The starting design was a 73-residue minibinder that laid two helices against a mostly helical site on a DUF7344 domain-containing protein.

Target: MYEGIQGSQQDGHRIDELYEVLAHRRRRFVLYELYERDSHVSVSELVDALFAWEHRAGDEQTTRESIRASLVRSHLPRMERAGIVNYDAEANTVSLAPGESQTKQIRDLAISHARR

Starting design: PPPFPPPRRRRRRRRRRARRQLNVLVRFFARLARAIVEYGKEHGISPDVVAAWLRRLREPFDEDARIILRAAQ

The predicted pose of the binder on its target:
Amino acid sequence: MYEGIQGSQQDGHRIDELYEVLAHRRRRFVLYELYERDSHVSVSELVDALFAWEHRAGDEQTTRESIRASLVRSHLPRMERAGIVNYDAEANTVSLAPGESQTKQIRDLAISHARR
Amino acid sequence: PPPFPPPRRRRRRRRRRARRQLNVLVRFFARLARAIVEYGKEHGISPDVVAAWLRRLREPFDEDARIILRAAQ
């Protein structure tokens, strides 16, 4: 079965994508909030939640505007490309991605199992 | 007398929120770790490789936990 590791190089790349998404604290806080709420969450609700997280963590210079900008311009698109969330930019809502996708099914299944 | 709430009431509120935040973090990591373990079982990934993945994955959550606890002081 260790020979499967060579055949599992694609799985290693998928896990590295997860690590990259989890490398940034704001992306982790988004996931904490989505798992807690188990539903669609508006971007404004995420901004308020992240502000509370960062303010309690001692980042008193953080503003809601800076959080919103980073979420909309960078974090949410990156998390959606990685297959971790569904980001509806027109509705300004976010949810955990379902377990069905052509190129990211493995990661979605792993995250879906964590919820269940 | 100060015109704002007493410091002891603010400190207690900070500690309760920090505990809630830590509980969310622990539940999230536990769910994620379970999913990664199940993924490894389904795909025949060595338990040692899965354990290494989990050790690396845990590092940012340990950092978050330390930050949350420091903020509750």
């Amino acid at each position: 079965m260790y020979e499967g590791i060579q055949g599992s190089q694609q799985d290693g790349h998928r896990i590295d994508e997860l690590y990259e998404v989890l490398a940034h604290r704001r992306r982790r806080f988004v996931l904490y909030e989505l798992y807690e709420r188990d539903s669609h969450v508006s971007v404004s609700e995420l901004v308020d939640a992240l502000f509370a997280w960062e303010h309690r963590a001692g980042d008193e210079q953080t503003t809601r505007e800076s959080i919103r900008a980073s979420l909309v311009r960078s974090h949410l698109p990156r998390m959606e490309r990685a297959g971790i969330v569904n980001y509806d930019a027109e509705a300004n809502t976010v949810s955990l991605a379902p377990g069905e996708s052509q190129t990211k099914q493995i990661r979605d299944l792993a995250i879906s199992h964590a919820r269940r | 007398p100060p015109p704002f709430p007493p410091p002891r009431r603010r400190r207690r509120r900070r500690r309760r929120r920090a505990r809630r935040q830590l509980n969310v973090l622990v539940r999230f990591f536990a769910r994620l770790a379970r999913a990664i373990v199940e993924y490894g079982k389904e795909h025949g990934i060595s338990p040692d490789v899965v354990a290494a993945w989990l050790r690396r994955l845990r590092e940012p959550f340990d950092e978050d936990a330390r930050i949350i606890l420091r903020a509750a002081q």

On the binder's first helix, V24, L25 and F28 gathered around target Y32, while Q21 met target W53. On the second, binder W53, R56 and L57 surrounded target Y19, and D64 formed a salt bridge with target R28 and a hydrogen bond with target Y32. All structures and effects described here came from computation, with no experimental measurement.

## Position 25

L25I ranked better than the starting design and was carried forward. Leucine had touched target Y32; isoleucine also reached target W53, and the pose shifted. Branching closer to the backbone may have fitted the hydrophobic side chain to both rings.

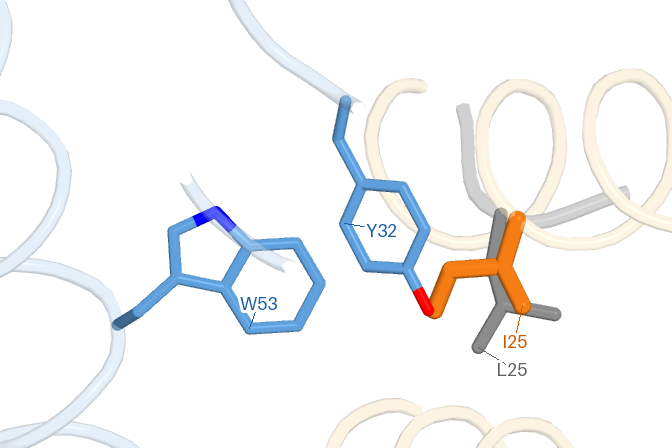
L25I beside target Y32 and W53, with the old side chain gray, the new one orange and target residues blue. Dashes in these pictures mark polar contacts in a single prediction; the discussion ignores those that don't recur across predictions.

## Position 38

E38A was predicted to be neutral and was not kept. Neither glutamate nor alanine made lasting contact with the target, so the charge appeared dispensable.

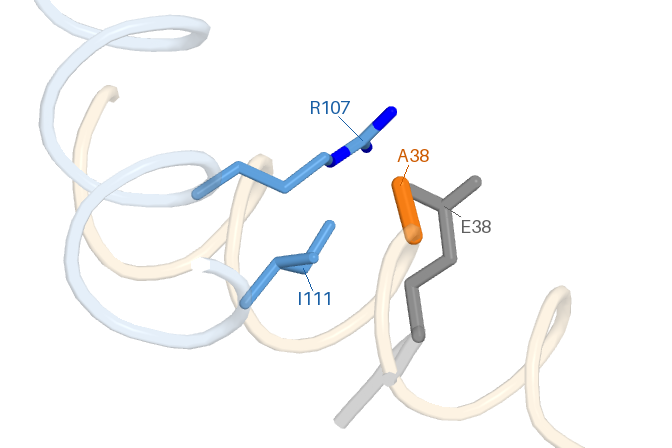
E38A with target R107 and I111.

## Position 18

A18Q ranked level with the best design so far and was set aside. Like alanine, glutamine found no stable partner. The pose moved and binder Y39 left target I111, at no apparent cost.

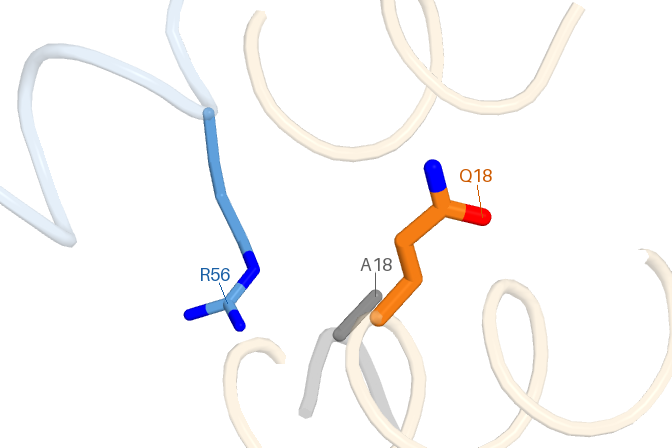
A18Q with target R56.

## Position 64

With D64L, predicted binding was far weaker, and the replacement was discarded. Aspartate had paired with target R28 and hydrogen-bonded to target Y32, neither of which a leucine side chain can do. The complex could not be modelled reliably, consistent with the loss of a polar anchor.

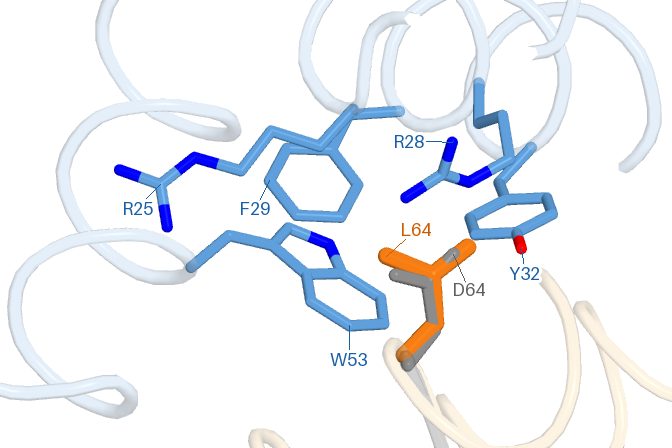
D64L laid onto the earlier pose, with target R25, R28, F29, Y32 and W53.

## Position 39

Y39N made little difference in silico and was not retained. Tyrosine had hydrogen-bonded to target D11 and rested against I111; the shorter asparagine only grazed target D11 and Q105 in a shifted pose. The tyrosine's contacts thus seemed to contribute little.

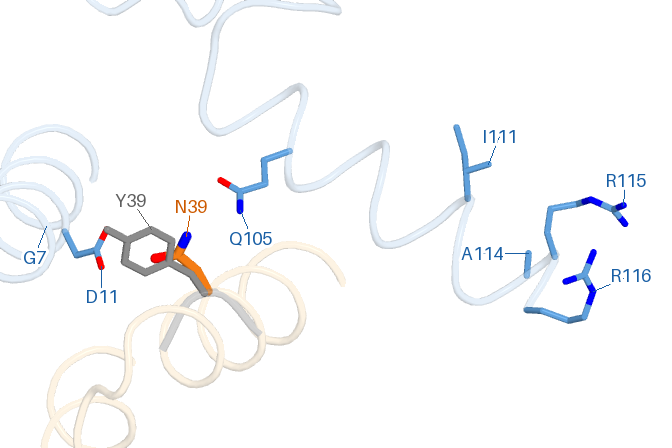
Y39N with target D11, Q105 and I111 among the surrounding residues.

## Position 57

L57D was predicted to be strongly deleterious and was dropped. Leucine, on the second helix, had lain against target Y19, whereas the aspartate design had no dependable placement. Burying a carboxylate against that ring would probably cost hydration while giving up hydrophobic contact.

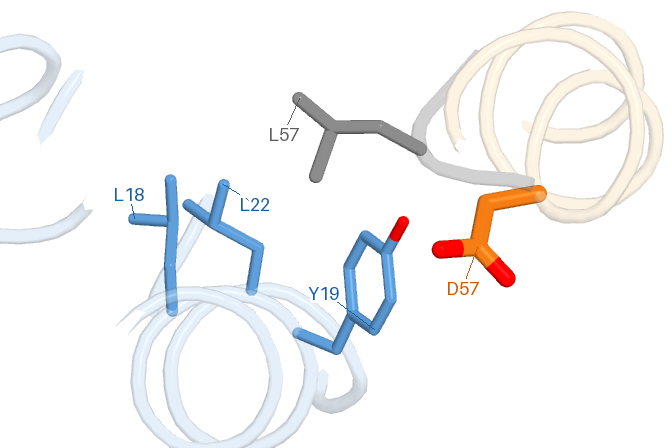
L57D laid onto the earlier pose, with target L18, Y19 and L22.

## Position 21

Q21I underperformed in silico and was not kept. Isoleucine preserved glutamine's contact with target W53 and added target Y32 and E36. Meanwhile, binder R20 took over the salt bridge to target E36 from R27, and binder R31 left target Y35. A nonpolar group beside an acid may have been unfavorable, but the contacts gave no clear explanation.

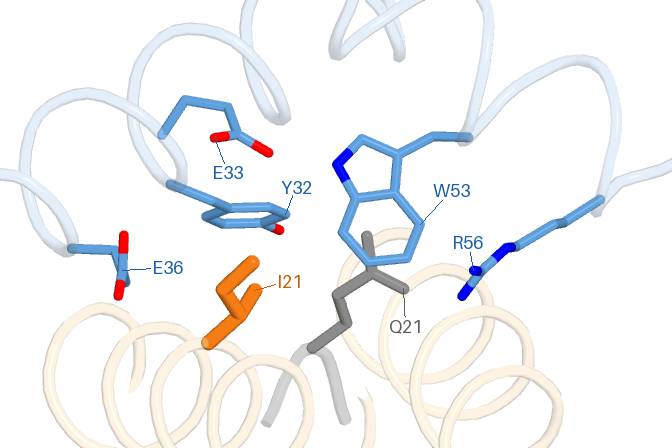
Q21I with target Y32, E33, E36, W53 and R56.

## Positions 14 and 42

R14V+E42Y ranked about the same as the best design so far, which stood. Both first-helix positions lacked persistent target contacts before and after, so the new side chains had little to recognize.

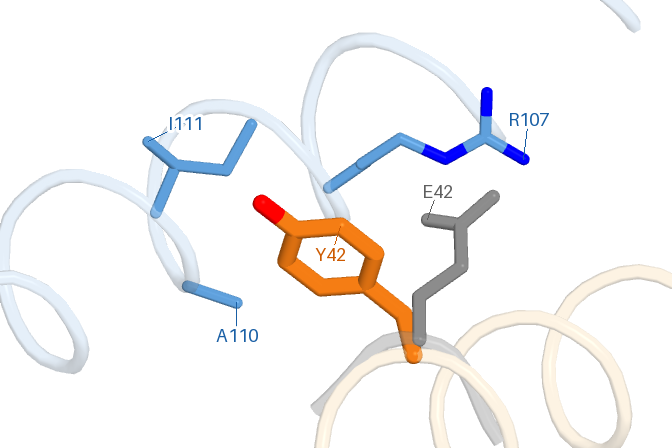
E42Y with target R107, A110 and I111, the old binder laid onto the new pose.

## Positions 18 and 25

A18E+I25Y was far inferior by the score and was abandoned. Binder A18 had been free of steady contacts, while I25 had sat against target Y32 and W53; the new complex could not be placed with confidence. Tyrosine may have crowded those rings, although harm from the glutamate could not be excluded.

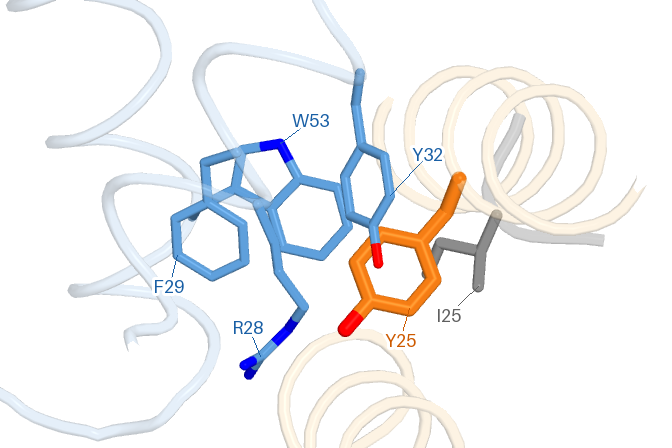
I25Y laid onto the earlier pose, with target R28, F29, Y32 and W53.

## Position 64 again

D64N ranked far worse and was discarded. Asparagine, nearly the same shape as aspartate, hydrogen-bonded to target R28 and Y32 but could not form the salt bridge. The pose shifted, binder F61 lost both those residues, and a new pairing of binder E63 with target R28 did not compensate. Together with D64L, this suggested that position 64 needed the negative charge itself.

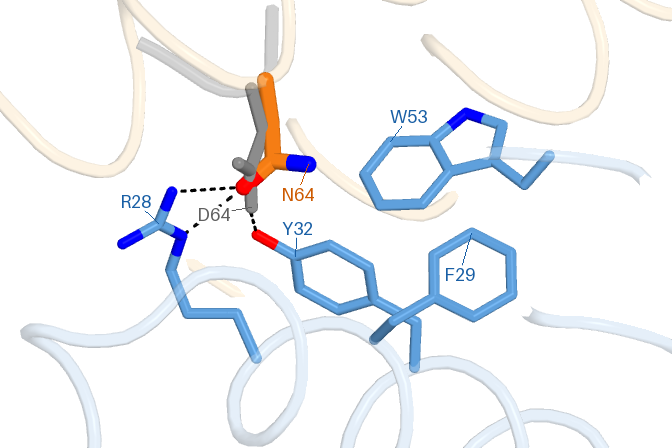
D64N with target R28, F29, Y32 and W53.

## Position 36

The predicted effect of I36F was neutral, so isoleucine stayed. It had only brushed target L18 and A110, whereas the larger phenylalanine settled against target I15 and L18. Binder I45 lost contact with target D11, perhaps offsetting the added hydrophobic packing.

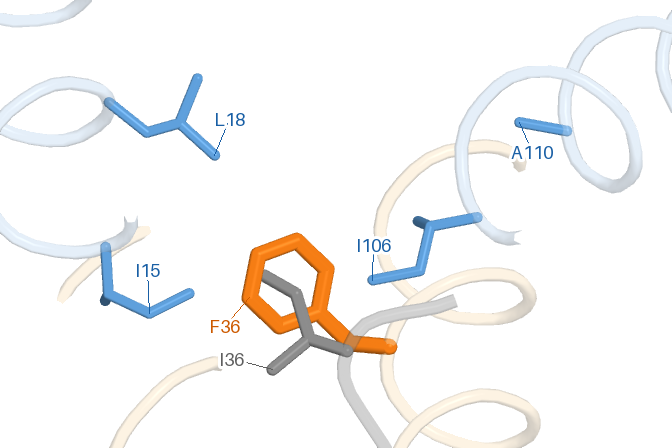
I36F with target I15, L18, I106 and A110.

## Position 35

A35D left predicted binding essentially unchanged and was not adopted. Alanine had touched target R107; aspartate instead hydrogen-bonded to target T103, while binder R31 left target Y35. One set of contacts seemed simply to have been traded for another.

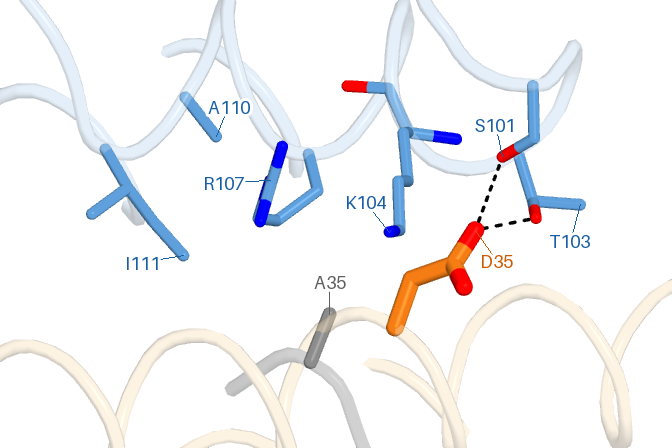
A35D with target T103, R107 and neighboring residues.

## Position 67

I67E outperformed the best design so far in silico and took its place. Both side chains, late in the second helix, lay against target A57. Binder R27 lost its salt bridge to target E36, and binder Y39 left target I111, so the contacts did not explain the gain. Attraction to nearby target arginines was one possibility.

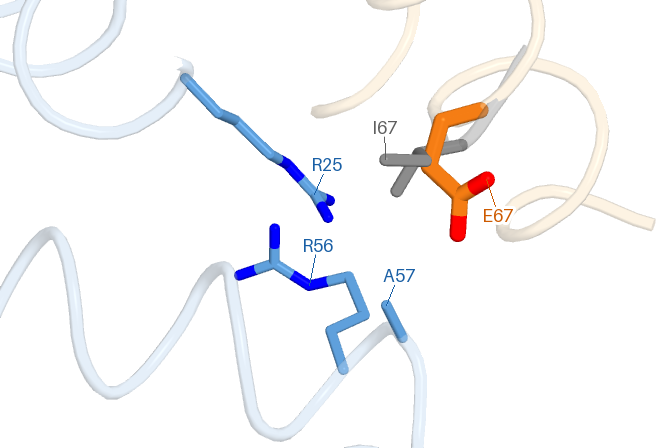
I67E with target R25, R56 and A57.

## Position 21 again

Q21R neither raised nor lowered the ranking appreciably and was not kept. Arginine maintained the contact with target W53 but brought a positive charge near target R56. New contacts, from binder Y39 to target R14 and binder L57 to target L18, may have balanced any repulsion.

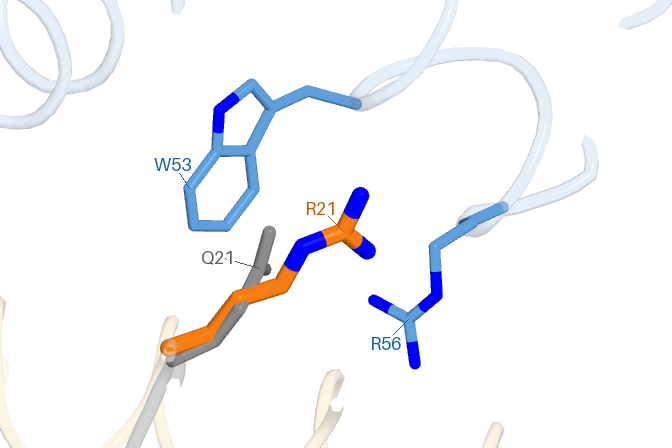
Q21R with target W53 and R56.

## Positions 21 and 35

Predicted binding was stronger with Q21E+A35Y, and both replacements were carried forward. Glutamate stayed against target W53 and added a salt bridge to target R56. Tyrosine hydrogen-bonded to target R14, where alanine had no consistent partner in the preceding best design. The pose shifted, bringing binder H43 to target D11 and binder D64 to target F29, while binder Y39 lost its hydrogen bond to target D11. Both new side chains suited their partners, but neither was tested alone.

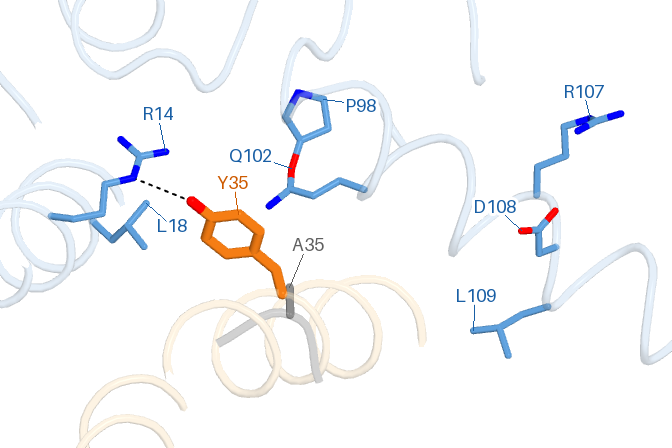
A35Y with target R14, L18, Q102 and neighboring residues.

## Positions 35 and 60

Y35Q+P60L was inferior by the score and was dropped. Glutamine gave up the hydrogen bond to target R14 for one to the target's own Y35. Leucine kept proline's contact with target R28 and added target Y19 and L22, but the pose moved and binder F61 lost target L22 and R28. Either the missing tyrosine or a reshaped second helix could have been responsible.

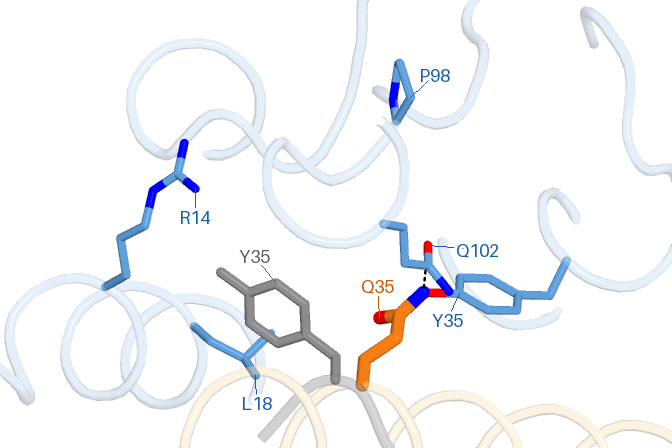
Y35Q with target R14, L18, Y35, P98 and Q102.

## Position 56

R56K was predicted to be neutral, and arginine was retained. Lysine lay against target Y19 just as arginine had, and binder Y39 regained its hydrogen bond to target D11. Either long, basic side chain apparently suited the ring.

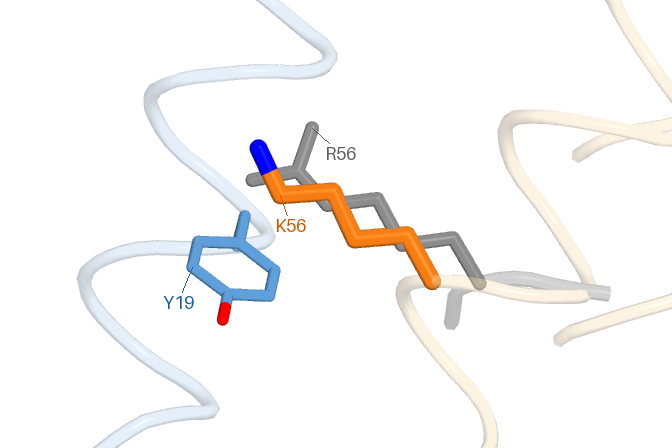
R56K with target Y19.

## What the predictions favored

The best design overall carried L25I+I67E+Q21E+A35Y. It ranked far better than the start, and its interface was modelled with confidence.

Final design: PPPFPPPRRRRRRRRRRARRELNVIVRFFARLARYIVEYGKEHGISPDVVAAWLRRLREPFDEDAREILRAAQ

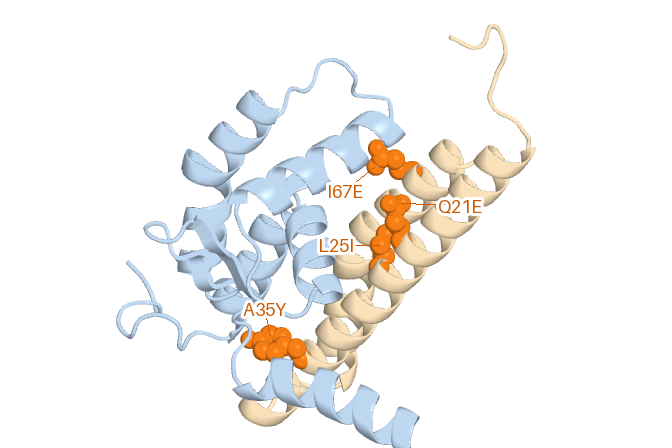
The final complex, with the target pale blue, the binder pale orange and the side chains that differ from the start as orange spheres.

The predictions favored a hydrophobic core against the target's aromatic residues: binder I25 at target Y32 and binder L57 at target Y19. Binder F28, W53 and F61 also lined this interface, though they were never varied. The clearest polar requirement was aspartate at binder position 64, paired with target R28 and Y32.

Around that core, the favored design offered polar partners to target arginines. Binder E67 formed a salt bridge with target R25 in the final model, despite lying near target D59. Binder E21 and Y35, supported only as a pair, engaged target R56 and R14. The replacements tried at binder positions 14, 36, 38, 39, 42 and 56 made little difference.

The predictions argued against removing the charge at binder position 64, placing an acid at 57 or putting isoleucine at 21. They also disfavored A18E+I25Y and Y35Q+P60L as pairs, with a bulky ring at 25 a plausible but unisolated hazard.